Substitutions in an antibody Fv modelled against Staphylococcus aureus heme oxygenase 1

The starting design is an antibody Fv that lies across strands and helices of the staphylobilin-producing heme oxygenase 1 of Staphylococcus aureus. All structures and binding outcomes described here come from computation, not experiment.

Target sequence: MKFMAENRLTLTKGTAKDIIERFYTRHGIETLEGFDGMFVTQTLEQEDFDEVKILTVWKSKQAFTDWLKSDVFKAAHKHVRSKNEDESSPIINNKVITYDIGYSYMK

Starting design: VH: EVQLVQSGAEVKKPGASVKVSCKASSYIFKNKQMHWVRQAPGQGLEWIGYILLALRTRTYRRKFQGRVTMTADTSTSTVYMELSSLRSEDTAVYYCARSSVGFVTSTMAYWGQGTLVTVSS VL: DVQVTQSPSSLSASVGDRVTITCRSSQSNKNSSELPSLSWYLHKPGKAPQLLIYEAQLRASGVPDRFSGSGSGTDFTLTISSLQPEDFATYYCQQSLDGLYTFGQGTKVEIK

Here is the predicted structure of the unmutated complex.
């Protein structure tokens, strides 16, 4: 069954665009056989905070969990998790939510 | 560098309360979870809870619900943990720890030096 | 409440040994159990705990290459490839689930 993961980010207000731009480079996730696609969205009409959702689509749950163990994942996080970036990061909180995809259609 | 400096050792009687402070050197401390963890003599680490000021969130382990209160003073970058109705088994070293946000969850990346709280008659 | 069990509770080893410590959720932990929400900490008496590994396999800043983490779901492993004198300490795994944080009971690594 196809699988989706959502990483829901709560951000300092006004910072969503900068965070979204970091995902213009996919850092090797696109090379994985089980990876099917990605959406990076900003939730509309937020008042106190910005909200960004990173949605990844996979051929299976196993494909997603294999990515989390991969050198591709490690390499991508090596650049993002610098100490200076952590101190200045607009990311307040995150939550990962997972889904079985019951139906999908893209035109 | 992020540093967390805690208040000094405390000696309390059973039934009293204790308030431990943790001062952060970071300007962004309200955007991070500030955790409290304790270690009683001869025991392992025990998570108490965290405060996240930006979201007005306070999450406590059920064991401590009703006895612990976490507060902060943003003007001094200081977080407080108050534990009431103290018992001898509350004798422990109390640590504060600031999180870093990861891909899946936040983790306790920076730790204070610890505060010994002794509860004795 | 989620319970997290480490094995072994203690071990004796010599400098240069390869050390393996395991961490397991002892309850049926079905919610988000596939996410690598496990961390490893080092703790010495009189010192603050130190983050070693987060999200199962990622080394924290400044942590030497001899420390590695692996595993997923309910079973996780910390490996020290060549034990150094400064590595004699108590090691804790810590799982986060649904905003709650739970430490394992600890594994004391002692000099043989």
């Amino acid at each position: 069954m196809k699988f989706m993961a959502e990483n829901r980010l709560t951000l300092t207000k006004g910072t969503a665009k900068d965070i979204i731009e970091r995902f213009y480079t996919r850092h090797g996730i696109e090379t994985l056989e089980g990876f099917d696609g990605m959406f990076v969205t900003q939730t509309l009409e937020q008042e106190d905070f910005d909200e960004v959702k990173i949605l990844t689509v996979w051929k299976s749950k196993q494909a997603f969990t294999d990515w989390l163990k991969s050198d591709v994942f490690k390499a991508a996080h090596k650049h993002v998790r610098s100490k200076n970036e952590d101190e200045s990061s607009p990311i307040i909180n995150n939550k990962v939510i997972t889904y079985d995809i019951g139906y999908s259609y893209m035109k | 560098e992020v540093q967390l400096v805690q208040s000094g050792a405390e000696v309390k009687k059973p039934g009293a309360s204790v308030k431990v402070s943790c001062k952060a050197s970071s300007y962004i401390f309200k955007n991070k979870q500030m955790h409290w963890v304790r270690q009683a003599p001869g025991q392992g680490l025990e998570w108490i809870g965290y405060i996240l000021l930006a979201l007005r969130t306070r999450t406590y382990r059920r064991k401590f619900q009703g006895r612990v209160t976490m507060t902060a003073d943003t003007s001094t970058s200081t977080v407080y943990m108050e534990l009431s109705s103290l018992r001898s088994e509350d004798t422990a070293v109390y640590y504060c720890a600031r999180s870093s946000v990861g891909f899946v969850t936040s983790t306790m990346a920076y730790w204070g030096q610890g505060t010994l709280v002794t509860v004795s008659s | 409440d989620v319970q997290v069990t480490q094995s072994p509770s203690s071990l004796s080893a010599s400098v240069g040994d390869r050390v393996t410590i395991t961490c397991r959720s002892s309850q049926s932990n079905k919610n988000s159990s596939e996410l690598p929400s496990l961390s490893w900490y080092l703790h010495k008496p009189g010192k603050a705990p130190q983050l070693l590994i987060y999200e199962a396999q990622l080394r924290a800043s400044g942590v030497p290459d001899r420390f590695s983490g692996s595993g997923s779901g309910t079973d996780f492993t910390l490996t020290i490839s060549s034990l150094q004198p400064e590595d004699f300490a108590t090691y804790y795994c810590q799982q986060s689930l649904d905003g709650l944080y739970t430490f394992g009971q600890g594994t004391k690594v002692e000099i043989k």

Numbering is sequential along each chain. Binder residues are marked VH or VL, and unmarked residues belong to the target. VH Lys32 and VH Arg98 form salt bridges at an acidic patch made of Asp86 and Glu87, while VH Leu52 and VH Leu55 cover Ile92. VH Phe103 sits against Leu68, Phe73 and His77, its backbone hydrogen-bonded to Asn7 and Asn94, and VL Leu35 meets Phe64 and Val96. Each variant is compared with the parent sequence, the best design up to that point.

The variant with phenylalanine in place of VL Gln57 is predicted to bind about as tightly as the parent sequence. Glutamine hydrogen-bonds to the Leu68 backbone and rests against Lys69 and Lys74, whereas phenylalanine keeps only Lys69. New hydrogen bonds from VH to Arg81 may offset the loss. Glutamine stays.

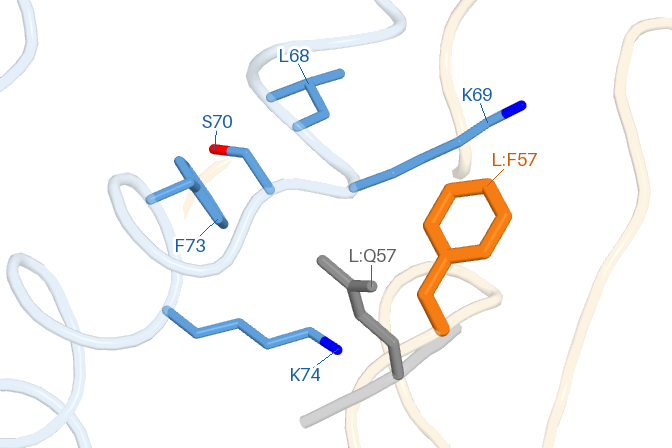
Phenylalanine (orange) in place of VL Gln57 (gray), with target residues including Leu68, Lys69 and Lys74 in blue. The close-ups each come from a single predicted structure, whose polar contacts are dashed; the description keeps to bonds found in a majority of the models.

With tyrosine in place of VH Asn31, the Fv is expected to bind about equally well. The larger side chain keeps the contact with Ile92 and also reaches Thr12, but the added surface appears to be worth little. The substitution is not kept.

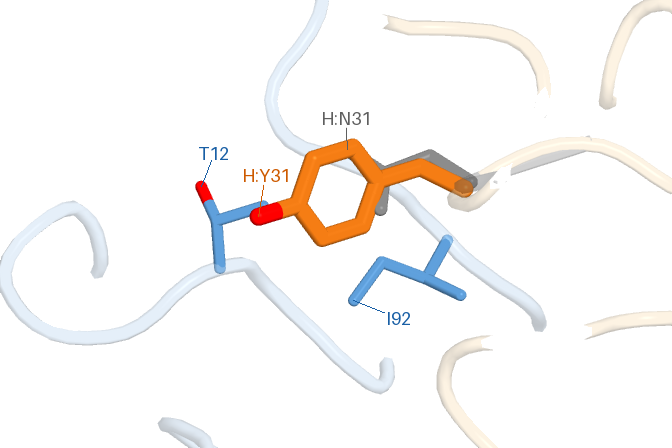
Tyrosine in place of VH Asn31, with target Thr12 and Ile92.

With glutamine in place of VH Tyr110, computed affinity is level with that of the parent sequence. Tyrosine only grazes Lys83, Asp86 and Glu87, and glutamine only Lys83, so there is probably little to lose here. Tyrosine is retained.

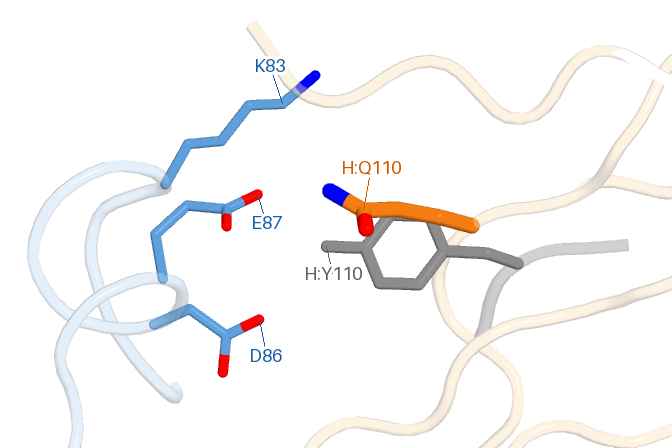
Glutamine in place of VH Tyr110, with target Lys83, Asp86 and Glu87.

If lysine is introduced in place of VH Arg98, binding is predicted to stay about the same. Arginine forms salt bridges with Asp86 and Glu87, and lysine with Asp86 alone. The Glu87 bridge may be dispensable, or a new hydrogen bond to that residue from the VH Tyr27 backbone may compensate. Arginine remains.

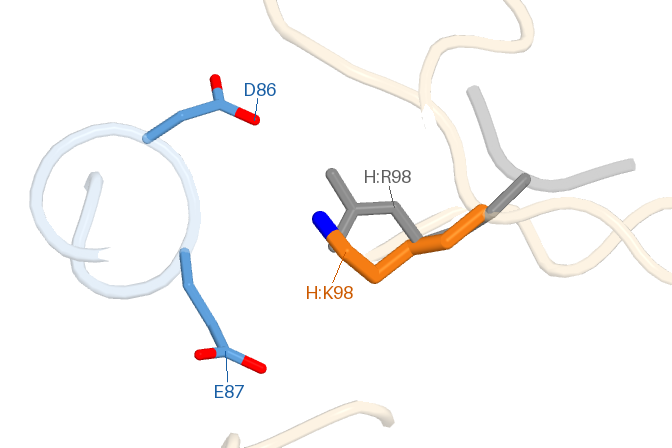
Lysine in place of VH Arg98, with target Asp86 and Glu87.

Assessed against the parent sequence, the variant with tyrosine in place of VH Ser100 has slightly better predicted binding. Serine hydrogen-bonds to Asp86. Tyrosine instead lies against Arg81 and Asp86 and hydrogen-bonds to the Arg81 backbone, while VL Tyr54 loses contact with Arg81. A ring that covers surface and carries a hydroxyl at its tip plausibly suits this polar site. The substitution is carried forward.

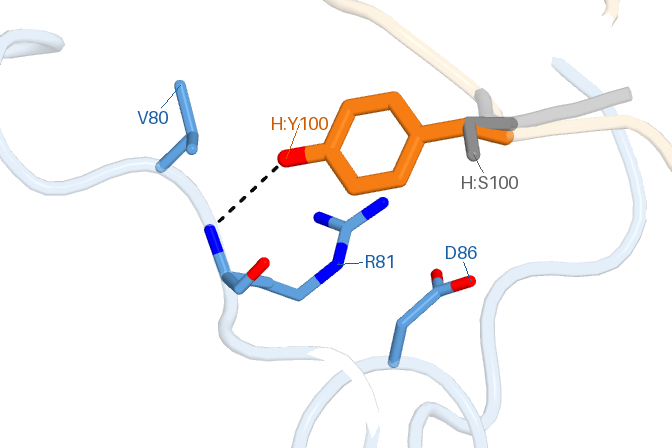
Tyrosine in place of VH Ser100, with target Val80, Arg81 and Asp86.

On this new background, the variant with phenylalanine in place of VL Gln57 is modelled to bind about as tightly as the parent sequence. The hydrogen bond to the Leu68 backbone again gives way to contact with Lys69, suggesting that this bond is not essential. The variant is set aside.

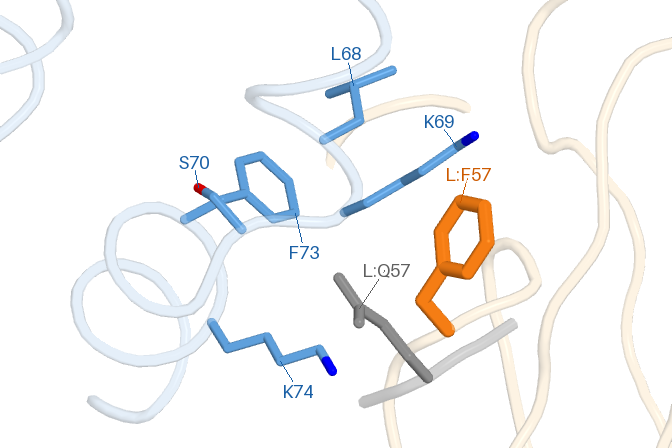
Phenylalanine in place of VL Gln57, with target Leu68, Lys69 and Lys74.

With arginine in place of VH Lys32, the Fv is expected to bind slightly better. Arginine preserves the salt bridge to Asp86 and adds hydrogen bonds to the backbones of Asp86 and Ile91. Its broad guanidinium group can engage several acceptors at once, which probably explains its edge over an equally charged lysine. It joins the parent sequence.

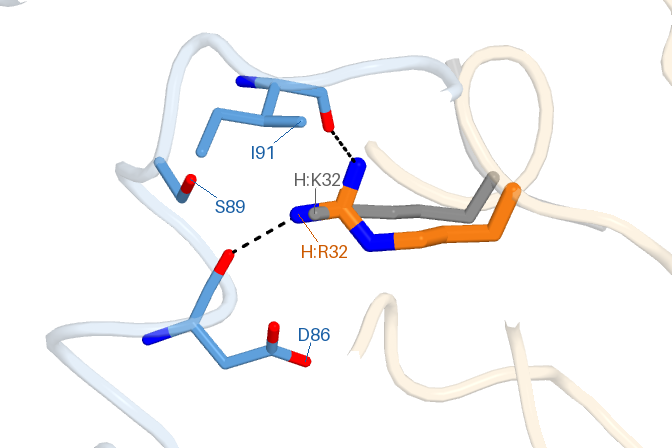
Arginine in place of VH Lys32, with target Asp86, Ser89 and Ile91.

With glutamate in place of VH Tyr100, the binder shows a loss in predicted affinity. Tyrosine contacts Val80, Arg81 and Asp86 and bonds to the Arg81 backbone. Glutamate merely leans on Arg81 and brings a negative charge close to Asp86, which loses its salt bridges to VH Arg32 and VH Arg98. Repulsion that unsettles the neighboring charge pairs is a likely cause, along with removal of the ring. Tyrosine stays.

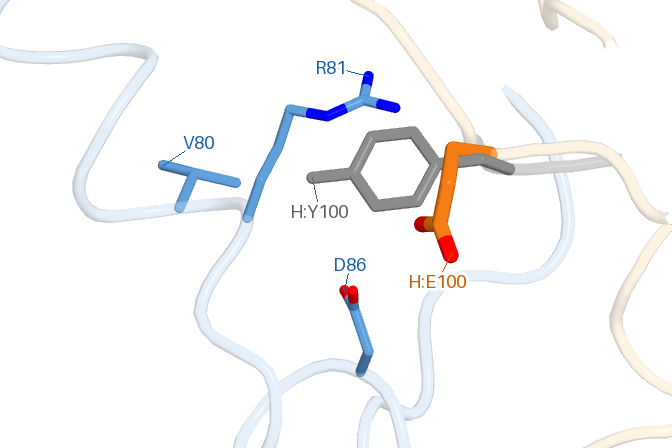
Glutamate in place of VH Tyr100, with target Val80, Arg81 and Asp86.

If histidine is introduced in place of VH Thr105, modelled binding stays much the same. Both side chains only brush Asn94, so the imidazole apparently finds no useful partner. The parent sequence is unchanged.

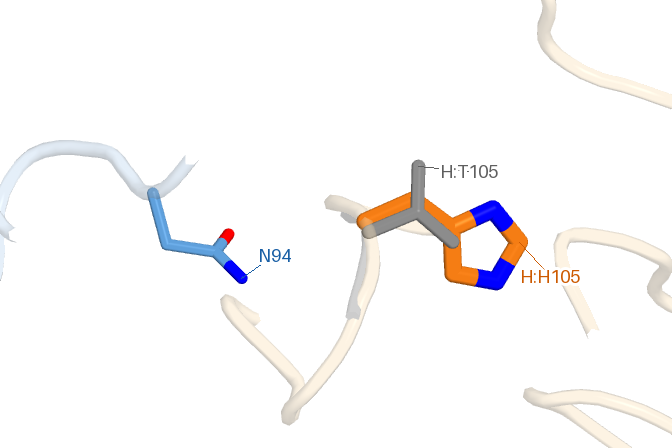
Histidine in place of VH Thr105, with target Asn94.

Compared with the parent sequence, the variant with lysine in place of VH Tyr110 has roughly equivalent predicted binding. Tyrosine has marginal contact with Asp86, and lysine makes no lasting contact with the target. Positive charge near the acidic patch seems insufficient without a direct pairing, and lysine is not adopted.

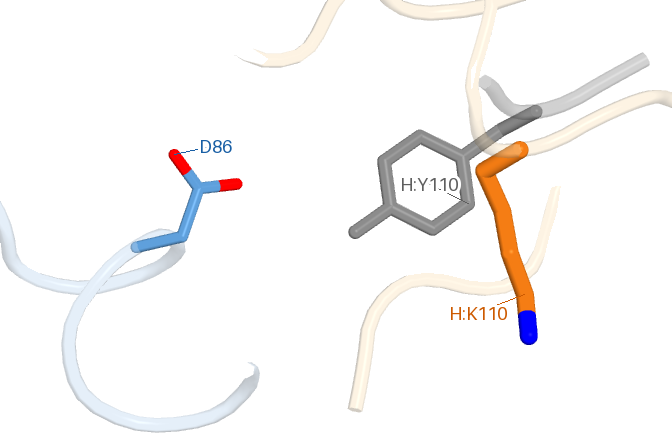
Lysine in place of VH Tyr110, with target Asp86.

The variant with glutamine in place of VH Phe103 is predicted to bind about as tightly as the parent sequence. Glutamine keeps the contact with Phe73 and adds a hydrogen bond to His77. The bonds from this position's backbone to Asn7 and Asn94 survive, which may be why so different a side chain is tolerated. Phenylalanine is retained.

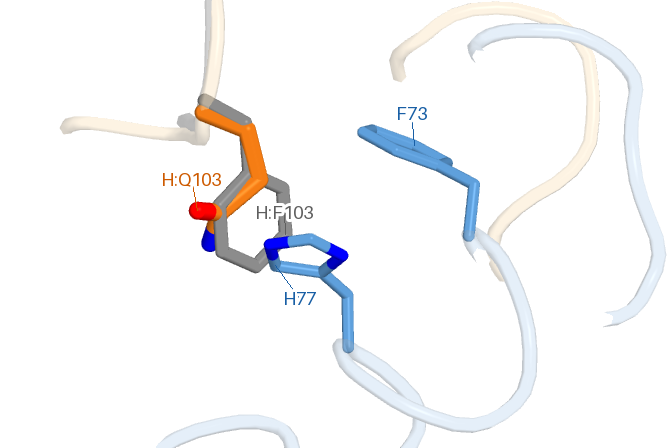
Glutamine in place of VH Phe103, with target Phe73 and His77.

With asparagine in place of VH Ser26, the Fv is expected to bind about equally well. Either residue hydrogen-bonds to Glu87, and the extra packing of asparagine against it seems to add little. Serine remains.

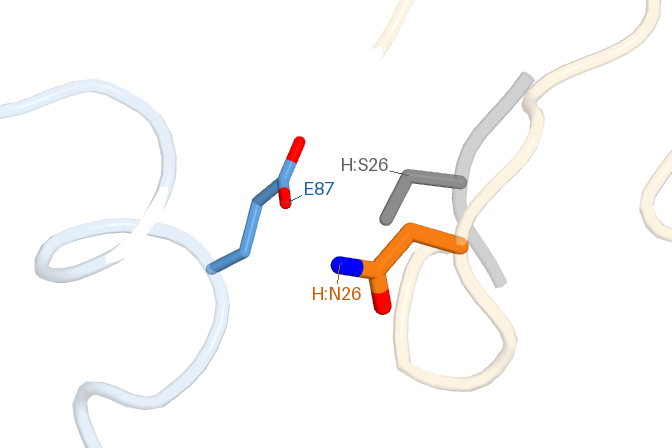
Asparagine in place of VH Ser26, with target Glu87.

With serine in place of VH Val101, the binder shows a gain in predicted affinity. Valine sits against Ile91 and Asn94, its backbone bonded to Arg81. Serine hydrogen-bonds to Ser89 and the Ile91 backbone, and its own backbone bonds to Asp86. A small hydroxyl side chain probably satisfies polar groups that valine cannot. Wider shifts may also matter: VH Phe103 gains contact with Leu9 and Phe23, and VH Gln33 bonds to Asn93, although VH Arg32 loses its Asp86 salt bridge and its bond to Ile91. Serine is carried forward.

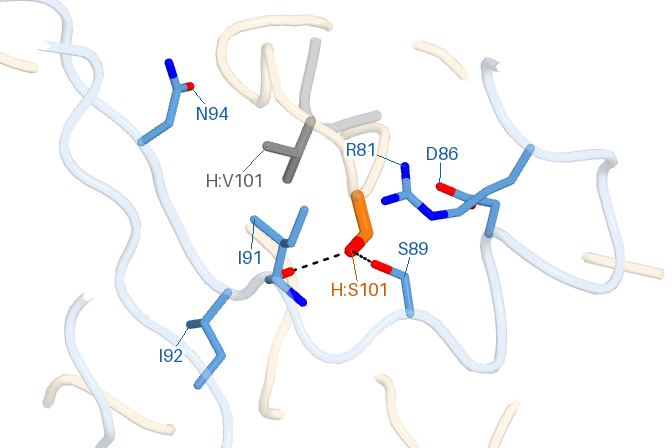
Serine in place of VH Val101, with target Arg81, Asp86, Ser89, Ile91 and Asn94.

If asparagine is introduced in place of VH Thr105, binding is predicted to stay about the same. In the current parent sequence, threonine hydrogen-bonds to Asn93 and Asn94, whereas asparagine keeps only a bond from its backbone to Asn94. The contacts do not explain why this loss costs so little. Threonine stays.

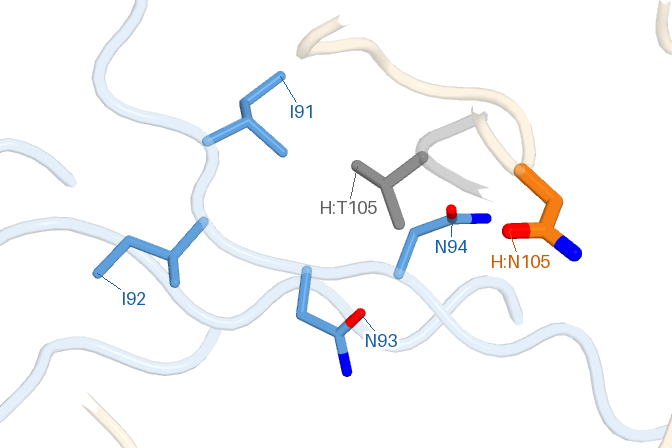
Asparagine in place of VH Thr105, with target Ile91, Ile92, Asn93 and Asn94.

The best design overall combines VH Arg32, VH Tyr100 and VH Ser101, and it is predicted to bind far better than the starting design.

Final design: VH: EVQLVQSGAEVKKPGASVKVSCKASSYIFKNRQMHWVRQAPGQGLEWIGYILLALRTRTYRRKFQGRVTMTADTSTSTVYMELSSLRSEDTAVYYCARSYSGFVTSTMAYWGQGTLVTVSS VL: DVQVTQSPSSLSASVGDRVTITCRSSQSNKNSSELPSLSWYLHKPGKAPQLLIYEAQLRASGVPDRFSGSGSGTDFTLTISSLQPEDFATYYCQQSLDGLYTFGQGTKVEIK

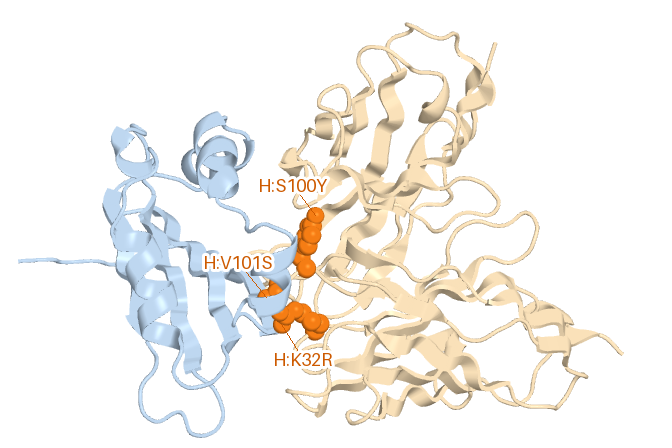
The final complex, with the target pale blue, the binder pale orange and the side chains that differ from the start as orange spheres.

Against this target, the predictions favor hydrogen bonding to the stretch from Arg81 to Ile91, particularly its backbone. They prefer a small hydroxyl side chain at VH 101 and, more slightly, arginine at VH 32, which in the final model bonds to the backbones of Asp86, Glu87 and Ser89. Tyrosine is slightly preferred at VH 100, though it is not among that model's main contacts. At VH 98, either arginine or lysine can pair with Asp86.

The backbone at VH 103 holds Asn7 and Asn94 with either phenylalanine or glutamine, although glutamine is untested alongside VH Ser101. Leucines supply hydrophobic contact, at VH 52 and VH 55 around Ile92, at VL 35 against Phe64 and Val96, and at VL 58 against Phe73, with no alternatives tested. The substitutions tried at VH 26, 31, 105 and 110 and at VL 57 bring no predicted benefit. What the predictions disfavor is an acidic side chain at VH 100, next to the target's Asp86.